# Substitutions in a nanobody against ribosomal protein uL22

The site on Rhodospirillum rubrum large ribosomal subunit protein uL22 posed a problem of mixed chemistry: a binder had to cover a largely helical surface where nonpolar side chains lay among charges of both signs. The starting binder was a 118-residue nanobody. All structures and binding outcomes here are computed predictions, and none came from an assay.

Target sequence: MGKQATERRLADTEARAITKMIRTSPYKLNLVAESIRGKTAERALAELTFSKRRMADTVKKTLQSAIANAENNHQLDVDQLIVSEAYVGKAMVLKRWRARARGRVGKILKPFSNLTIVVRERGETA

Starting nanobody: QVKLEESGGGLVQAGGSLRLSCAASGSTSSLLLMGWFRQAPGKEREFVAGIILVDDETRYADSVKGRFTIYRDNYKNTVYLQMNSLKPEDTAVYYCNALDYDTREQYWGQGTQVTVSS

Predicted complex (target, then binder):
Amino acid sequence: MGKQATERRLADTEARAITKMIRTSPYKLNLVAESIRGKTAERALAELTFSKRRMADTVKKTLQSAIANAENNHQLDVDQLIVSEAYVGKAMVLKRWRARARGRVGKILKPFSNLTIVVRERGETA
Amino acid sequence: QVKLEESGGGLVQAGGSLRLSCAASGSTSSLLLMGWFRQAPGKEREFVAGIILVDDETRYADSVKGRFTIYRDNYKNTVYLQMNSLKPEDTAVYYCNALDYDTREQYWGQGTQVTVSS
């Protein structure tokens, strides 16, 4: 039942973007998501732009959407944003069949993932 | 809006050197990074080298480390790629790239051909 059961309510200093049904395994996508956690939005964008990982462009677009959301819908200062959360969920696995050699069958699994990125305006220095 | 102009490409023998330049003009005050990508015939575009403009941190593809150096001019929005010890597999069209943080727009140059003959 529960919807994105317990989808966390954002604080006033946060903004979020979600990209669903990304055709890659949660493990592979999470390697890229891990690389940006805790970084400033600027550094995260640079890392993703220079990355050779196949999914970096998708993660980058999700991050850019979160930044745009922060600026346009939450009136946050984009120069103060950090990537507070970057997490991956399993969406589905598409099972496919392919003949490989006479008398053999190879299963091909096509996993899909969901990516959530939350950016947060840095608070005043304590 | 940003316009990127590449120059410096050409034909060179294996082992030789070339220096590519990319000048950015227009609304450049919020550029986050500039870099170079390349695309050989029949291949996908690949990252070569990049520089983060606020602190000059650089990154390189493994295939060019130790041979290529990216750097910029302090007074201009111009980024250079010094390419040494060129190999035939470096033959490609090289594209300058820039990313504006404030607008989140990515810009590409028209590309410059680098051809390394054996």

Numbering is sequential along each chain and follows no antibody scheme. Each candidate was built from and compared with the parent, the best design up to that point.

## 1. L33Y+G50R+I51T

Binder L33 in CDR1 lay against target A46, T49 and F50, while G50 and I51 in CDR2 grazed F50. Were the binder to take on these substitutions, the predicted result would be a large loss of binding. The candidate could not be placed reliably, perhaps because larger side chains crowded the area around F50. The original remained the parent.

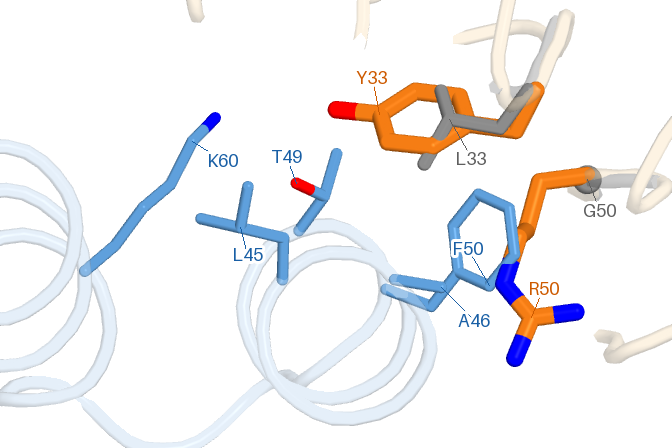
L33Y+G50R laid onto the parent's pose near target A46, T49 and F50, with old side chains gray, new ones orange and target residues blue. Each close-up shows one of several predicted models, with close polar atoms joined by dashes; the description keeps to bonds found in a majority of the models.

## 2. D55I+R59Y+Y101M

In CDR2, binder D55 formed a salt bridge with target R43, and R59 rested on target F50. CDR3's Y101 contacted target A41, E42, L45 and V78, hydrogen-bonding to the V78 backbone. Predicted affinity showed a steep decline from the parent. No dependable complex emerged, and the substitutions' separate effects were unresolved.

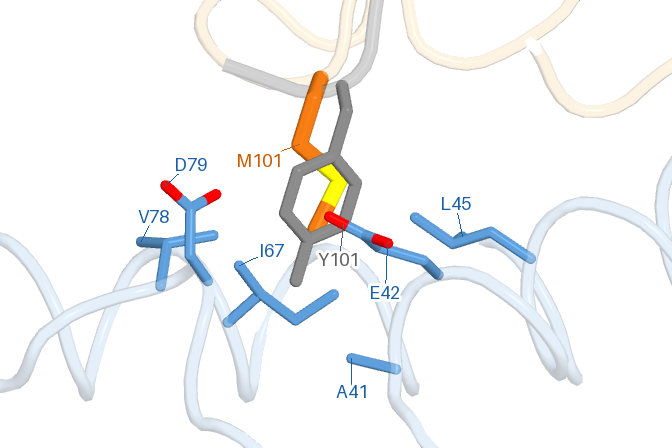
Y101M near target A41, E42, L45 and V78.

## 3. D55I+Y101F+R104G

Binder D55 and Y101 changed along with CDR3's R104, which lay along target Q64, I67 and A68 and paired with E71. The computed affinity trailed the parent's by far, and the binding geometry was uncertain. Each substitution removed a polar group used at the interface, so any could have contributed.

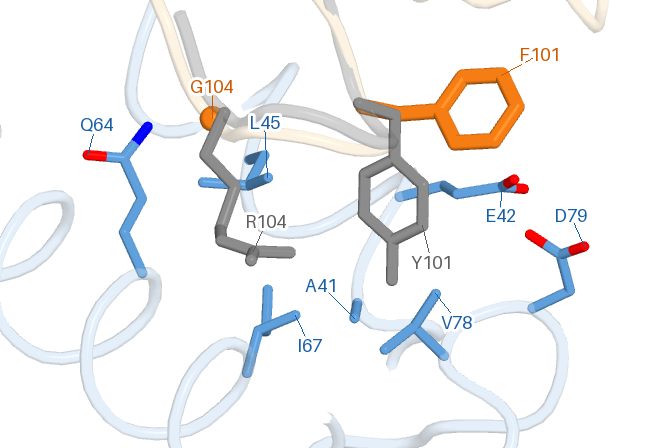
Y101F+R104G laid onto the parent's pose near target L45, Q64, I67 and V78.

## 4. L32F+D55F+Y101F

Binder L32 in CDR1 touched target E42, D55 paired with R43, and Y101 bonded to V78. Following these substitutions, the binder was predicted to bind much more weakly.

Binder F32 additionally reached target L45, and F101 kept the tyrosine's packing without its hydrogen bond. F55 met target R43 with no salt bridge, while binder R59 now sat near that like charge. Added nonpolar contact apparently could not repay the polar losses.

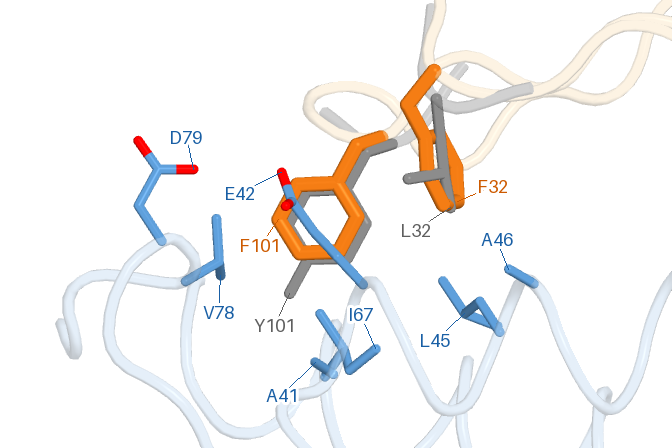
Y101F+L32F near target A41, E42, L45 and V78.

## 5. L32H+G50M+E57W

Binder L32 contacted target E42, G50 skimmed F50, and CDR2's E57 made a salt bridge with R43. With these substitutions, the expected result would be a large loss of binding. No trustworthy pose was found. Crowding at position 50 and the missing charge were both plausible causes.

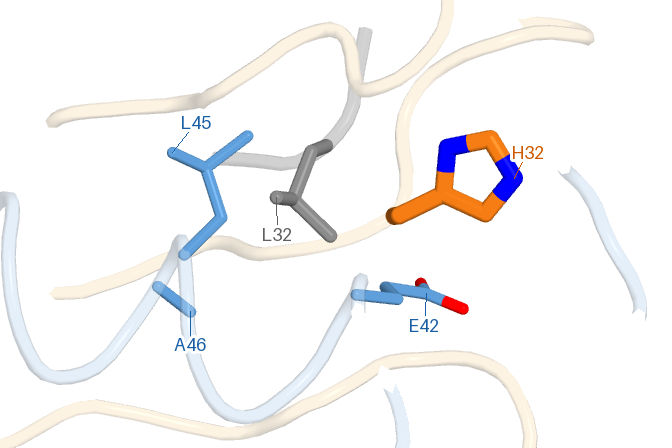
L32H near target E42, L45 and A46.

## 6. I52L+R59Y+R104L

Binder I52 in CDR2 sat on target A46, R59 on F50, and R104 beside E71. Modelled affinity registered a decline from the parent.

Binder L52 only brushed target E42 and A46, although Y59 covered A46 and F50, and binder L32 and L99 gained L45. L104 retained only target Q64. Losing the E71 salt bridge and loosening the fit at position 52 may have outweighed the gains.

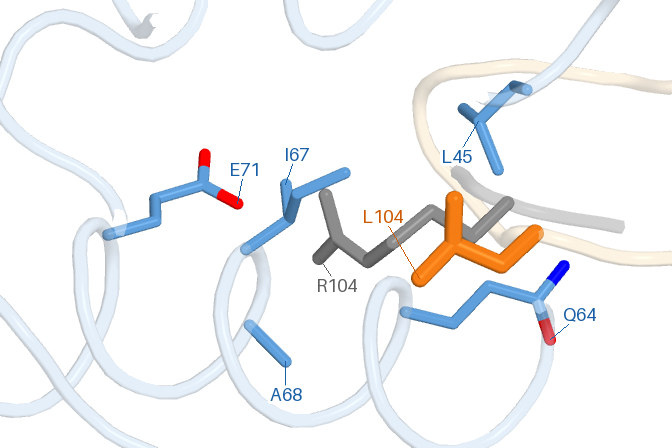
R104L near target Q64, I67, A68 and E71.

## 7. G50S

Binder G50 made only glancing contact with target F50. The affinity predicted for G50S fell far short of the parent's, with no reliable placement. That so small an addition mattered suggested a need for glycine's compactness or backbone freedom. This could also account for the candidates carrying arginine or methionine here.

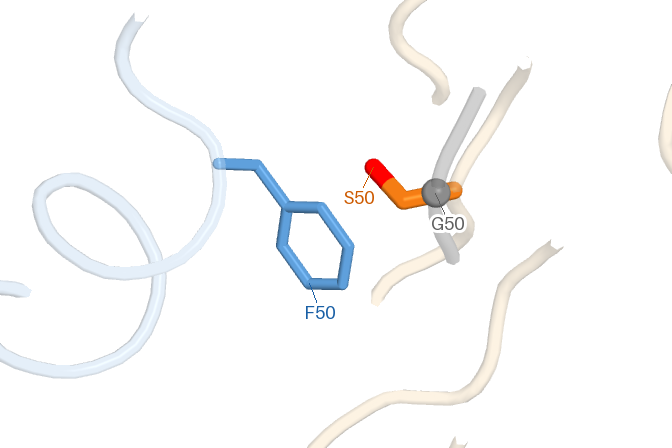
G50S beside target F50.

## 8. D55I

Binder D55 offered a carboxylate to target R43. Following D55I alone, modelled binding was much weaker, and the complex was poorly defined. Isoleucine could not pair with arginine, which implicated the lost salt bridge. This substitution might by itself explain candidates 2 and 3.

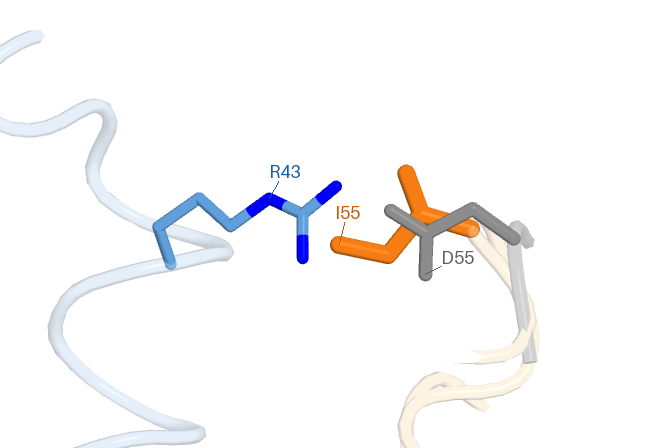
D55I laid onto the parent's pose beside target R43.

## 9. I52M+D55E+D102Y

Binder I52 touched target A46, D55 paired with R43, and CDR3's D102 sat near the like-charged target D79. Were the binder to adopt all three substitutions, the predicted result would be improved binding.

Binder M52 spanned target R43 and A46, and E55 preserved the salt bridge. Y102 lay against target V78 and D79, hydrogen-bonding to the latter. Binder L32 gained target L45, while R104 lost I67. Replacing repulsion with a hydrogen bond probably helped, though no substitution was isolated. All three were carried forward in the new parent.

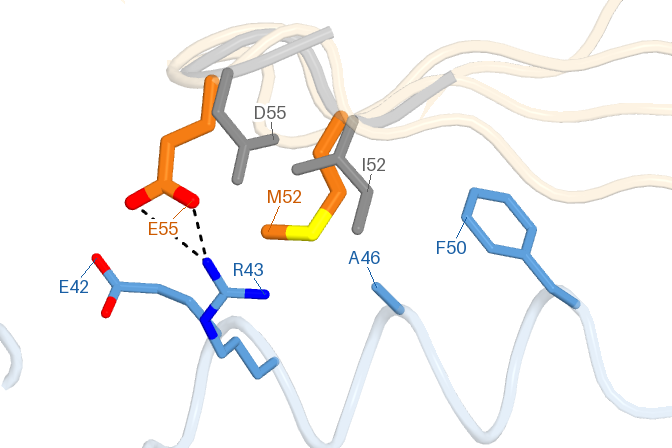
I52M+D55E near target E42, R43, A46 and F50.

## 10. R59I

In this parent, binder R59 formed a salt bridge with target E47 besides touching F50. Computed affinity declined from the parent's. I59 kept the F50 contact but lost the bridge, and binder L32 left target L45. The arginine's charge therefore seemed useful, and it stayed.

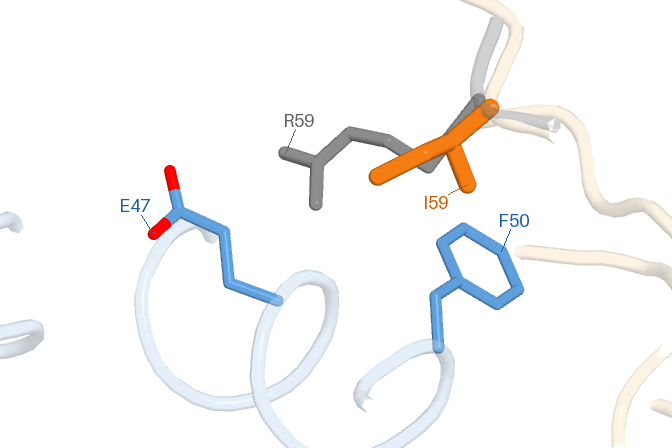
R59I near target E47 and F50.

## 11. M52Y

Binder M52 lay across target R43 and A46. The expected affinity with M52Y trailed the parent's by a wide margin. Y52 touched the same residues, and binder R104 regained target I67, so the contacts did not explain the drop. A rigid ring may have fitted less comfortably than flexible methionine.

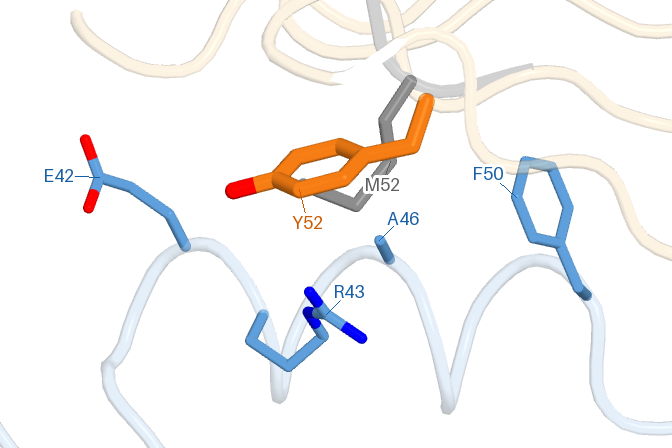
M52Y near target E42, R43, A46 and F50.

## 12. R59Y+Y102D+R104Y

Binder R59 paired with target E47, Y102 bonded to D79, and R104 paired with E71. Following these substitutions, predicted binding was far weaker, with no settled pose. Removing both arginines and restoring an aspartate probably left the binder poorly matched to those target acids.

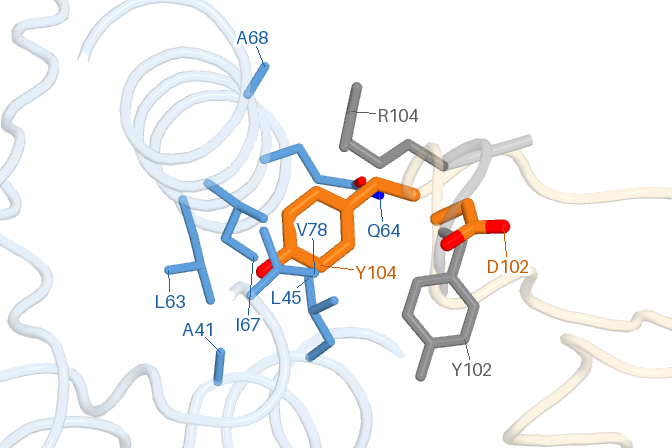
R104Y+Y102D laid onto the parent's pose near target Q64, I67, A68 and V78.

## 13. E57Y

Binder E57 shared target R43 with E55 through salt bridges. With E57Y, the modelled result would be an improvement in binding.

Y57 contacted target R43, A46, E47 and F50 and hydrogen-bonded to E47, while binder M52 gained E42. With E55 still pairing with R43, a broad ring bearing a hydroxyl apparently offered more than another acid. This candidate became the parent.

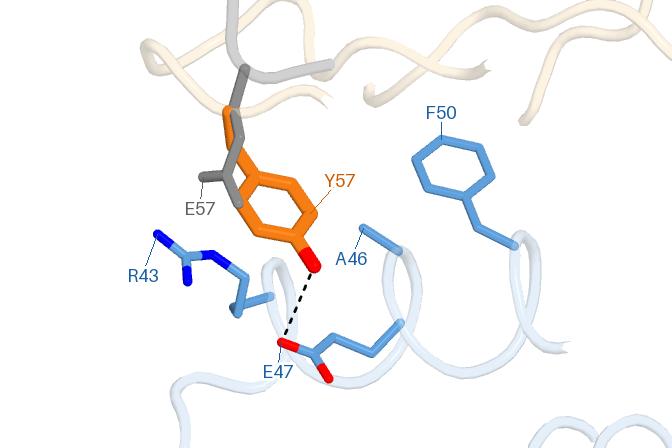
E57Y near target R43, A46, E47 and F50.

## 14. M52V+E55Q+Y101M

Binder M52 covered target E42, R43 and A46, E55 paired with R43, and Y101 bonded to V78. Predicted affinity showed a sharp decline from the parent, and no credible complex formed in the model. Shorter reach, lost charge and the missing phenol ring were all possible causes.

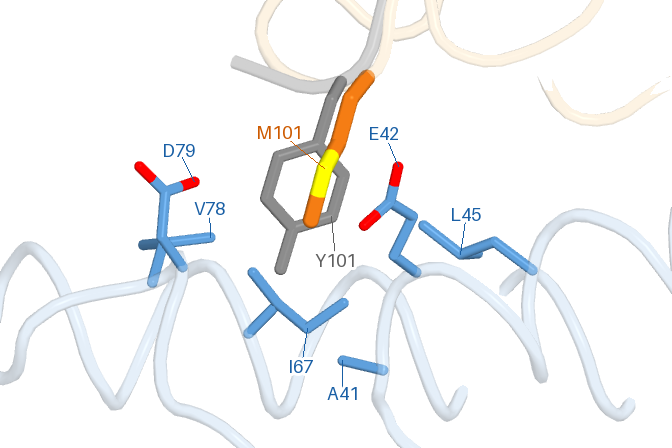
Y101M near target A41, E42, L45 and V78.

## 15. Y57H+Y101F+R104Y

Binder Y57 and Y101 hydrogen-bonded to target E47 and V78 respectively, and R104 paired with E71. The affinity computed for this combination lay far below the parent's, and its placement was uncertain. Aromatic rings at these positions seemed insufficient without the parent's polar groups.

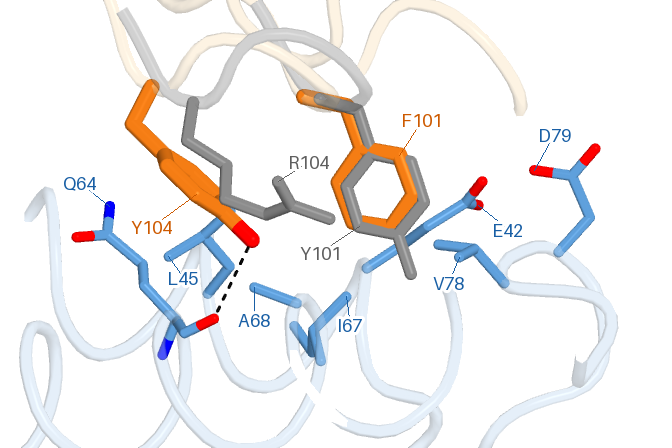
Y101F+R104Y near target L45, Q64, A68 and V78.

## 16. Y57R

Binder Y57 stretched across target R43, A46, E47 and F50. Following Y57R, the binder was expected to bind more weakly. R57 held no consistent target contact. Although it could in principle pair with E47, nearby target R43 and binder R59 may have repelled it. Tyrosine was retained.

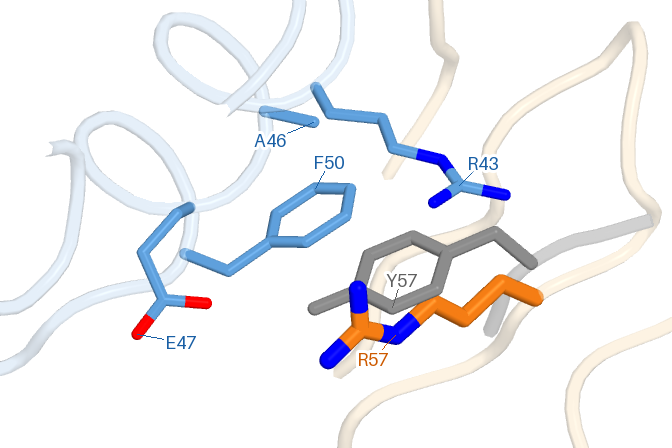
Y57R near target R43, A46, E47 and F50.

## 17. L33V+M52S+Y102L

Binder L33 met target A46, T49 and F50, M52 met E42, R43 and A46, and Y102 met V78 and D79. Were these substitutions adopted, the predicted result would be a large loss of binding. The pose was unresolved, possibly because smaller side chains left gaps and leucine could not replace tyrosine's hydrogen bond.

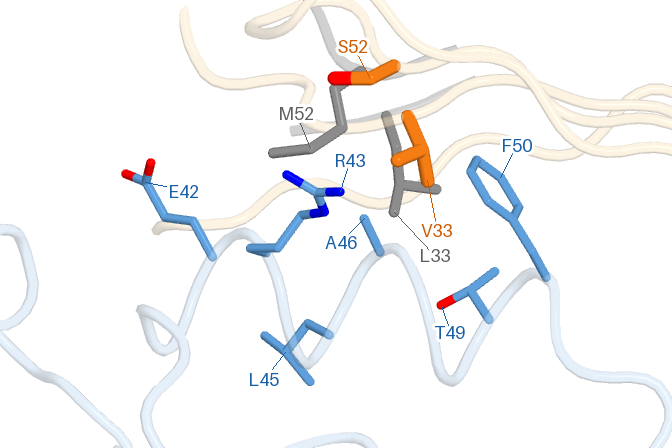
L33V+M52S near target R43, A46, T49 and F50.

## What the target wants from a binder

Candidate 13 was best overall, carrying I52M+D55E+E57Y+D102Y. Its interface was confidently modelled, and its predicted binding was far better than the starting nanobody's.

Final sequence: QVKLEESGGGLVQAGGSLRLSCAASGSTSSLLLMGWFRQAPGKEREFVAGIMLVEDYTRYADSVKGRFTIYRDNYKNTVYLQMNSLKPEDTAVYYCNALDYYTREQYWGQGTQVTVSS

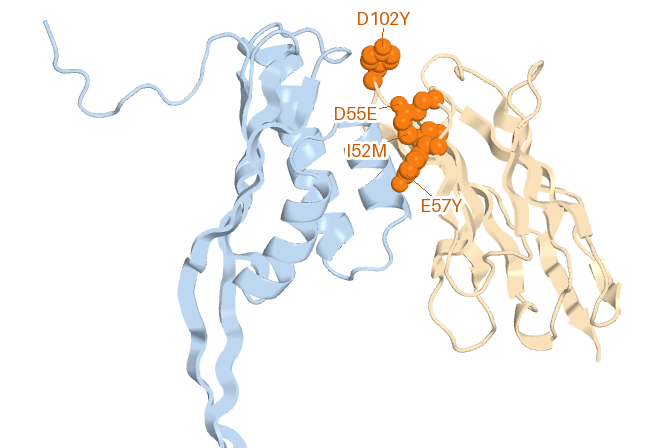
The final complex, with the target pale blue, the binder pale orange and side chains that differ from the start as orange spheres.

The predictions favored nonpolar coverage of the target helix from A41 to F50, with matched polar partners around it. Binder L32, L33, F47, M52 and L99 supplied much of that coverage. Single substitutions gave the firmest guidance: glycine at binder position 50, methionine over tyrosine at 52, an acid at 55 for target R43, and tyrosine at 57 and arginine at 59 for target E47 and F50.

Evidence from combined substitutions favored binder Y101 for the target V78 backbone, Y102 for D79 and R104 for E71. Binder D62 and Q106, which met target K52 and K60, were never varied.

The predictions argued against adding a side chain at binder position 50, putting arginine at 57, or trading the charges at 55 and 59 for purely nonpolar groups. Less directly, they discouraged placing an acid beside target D79.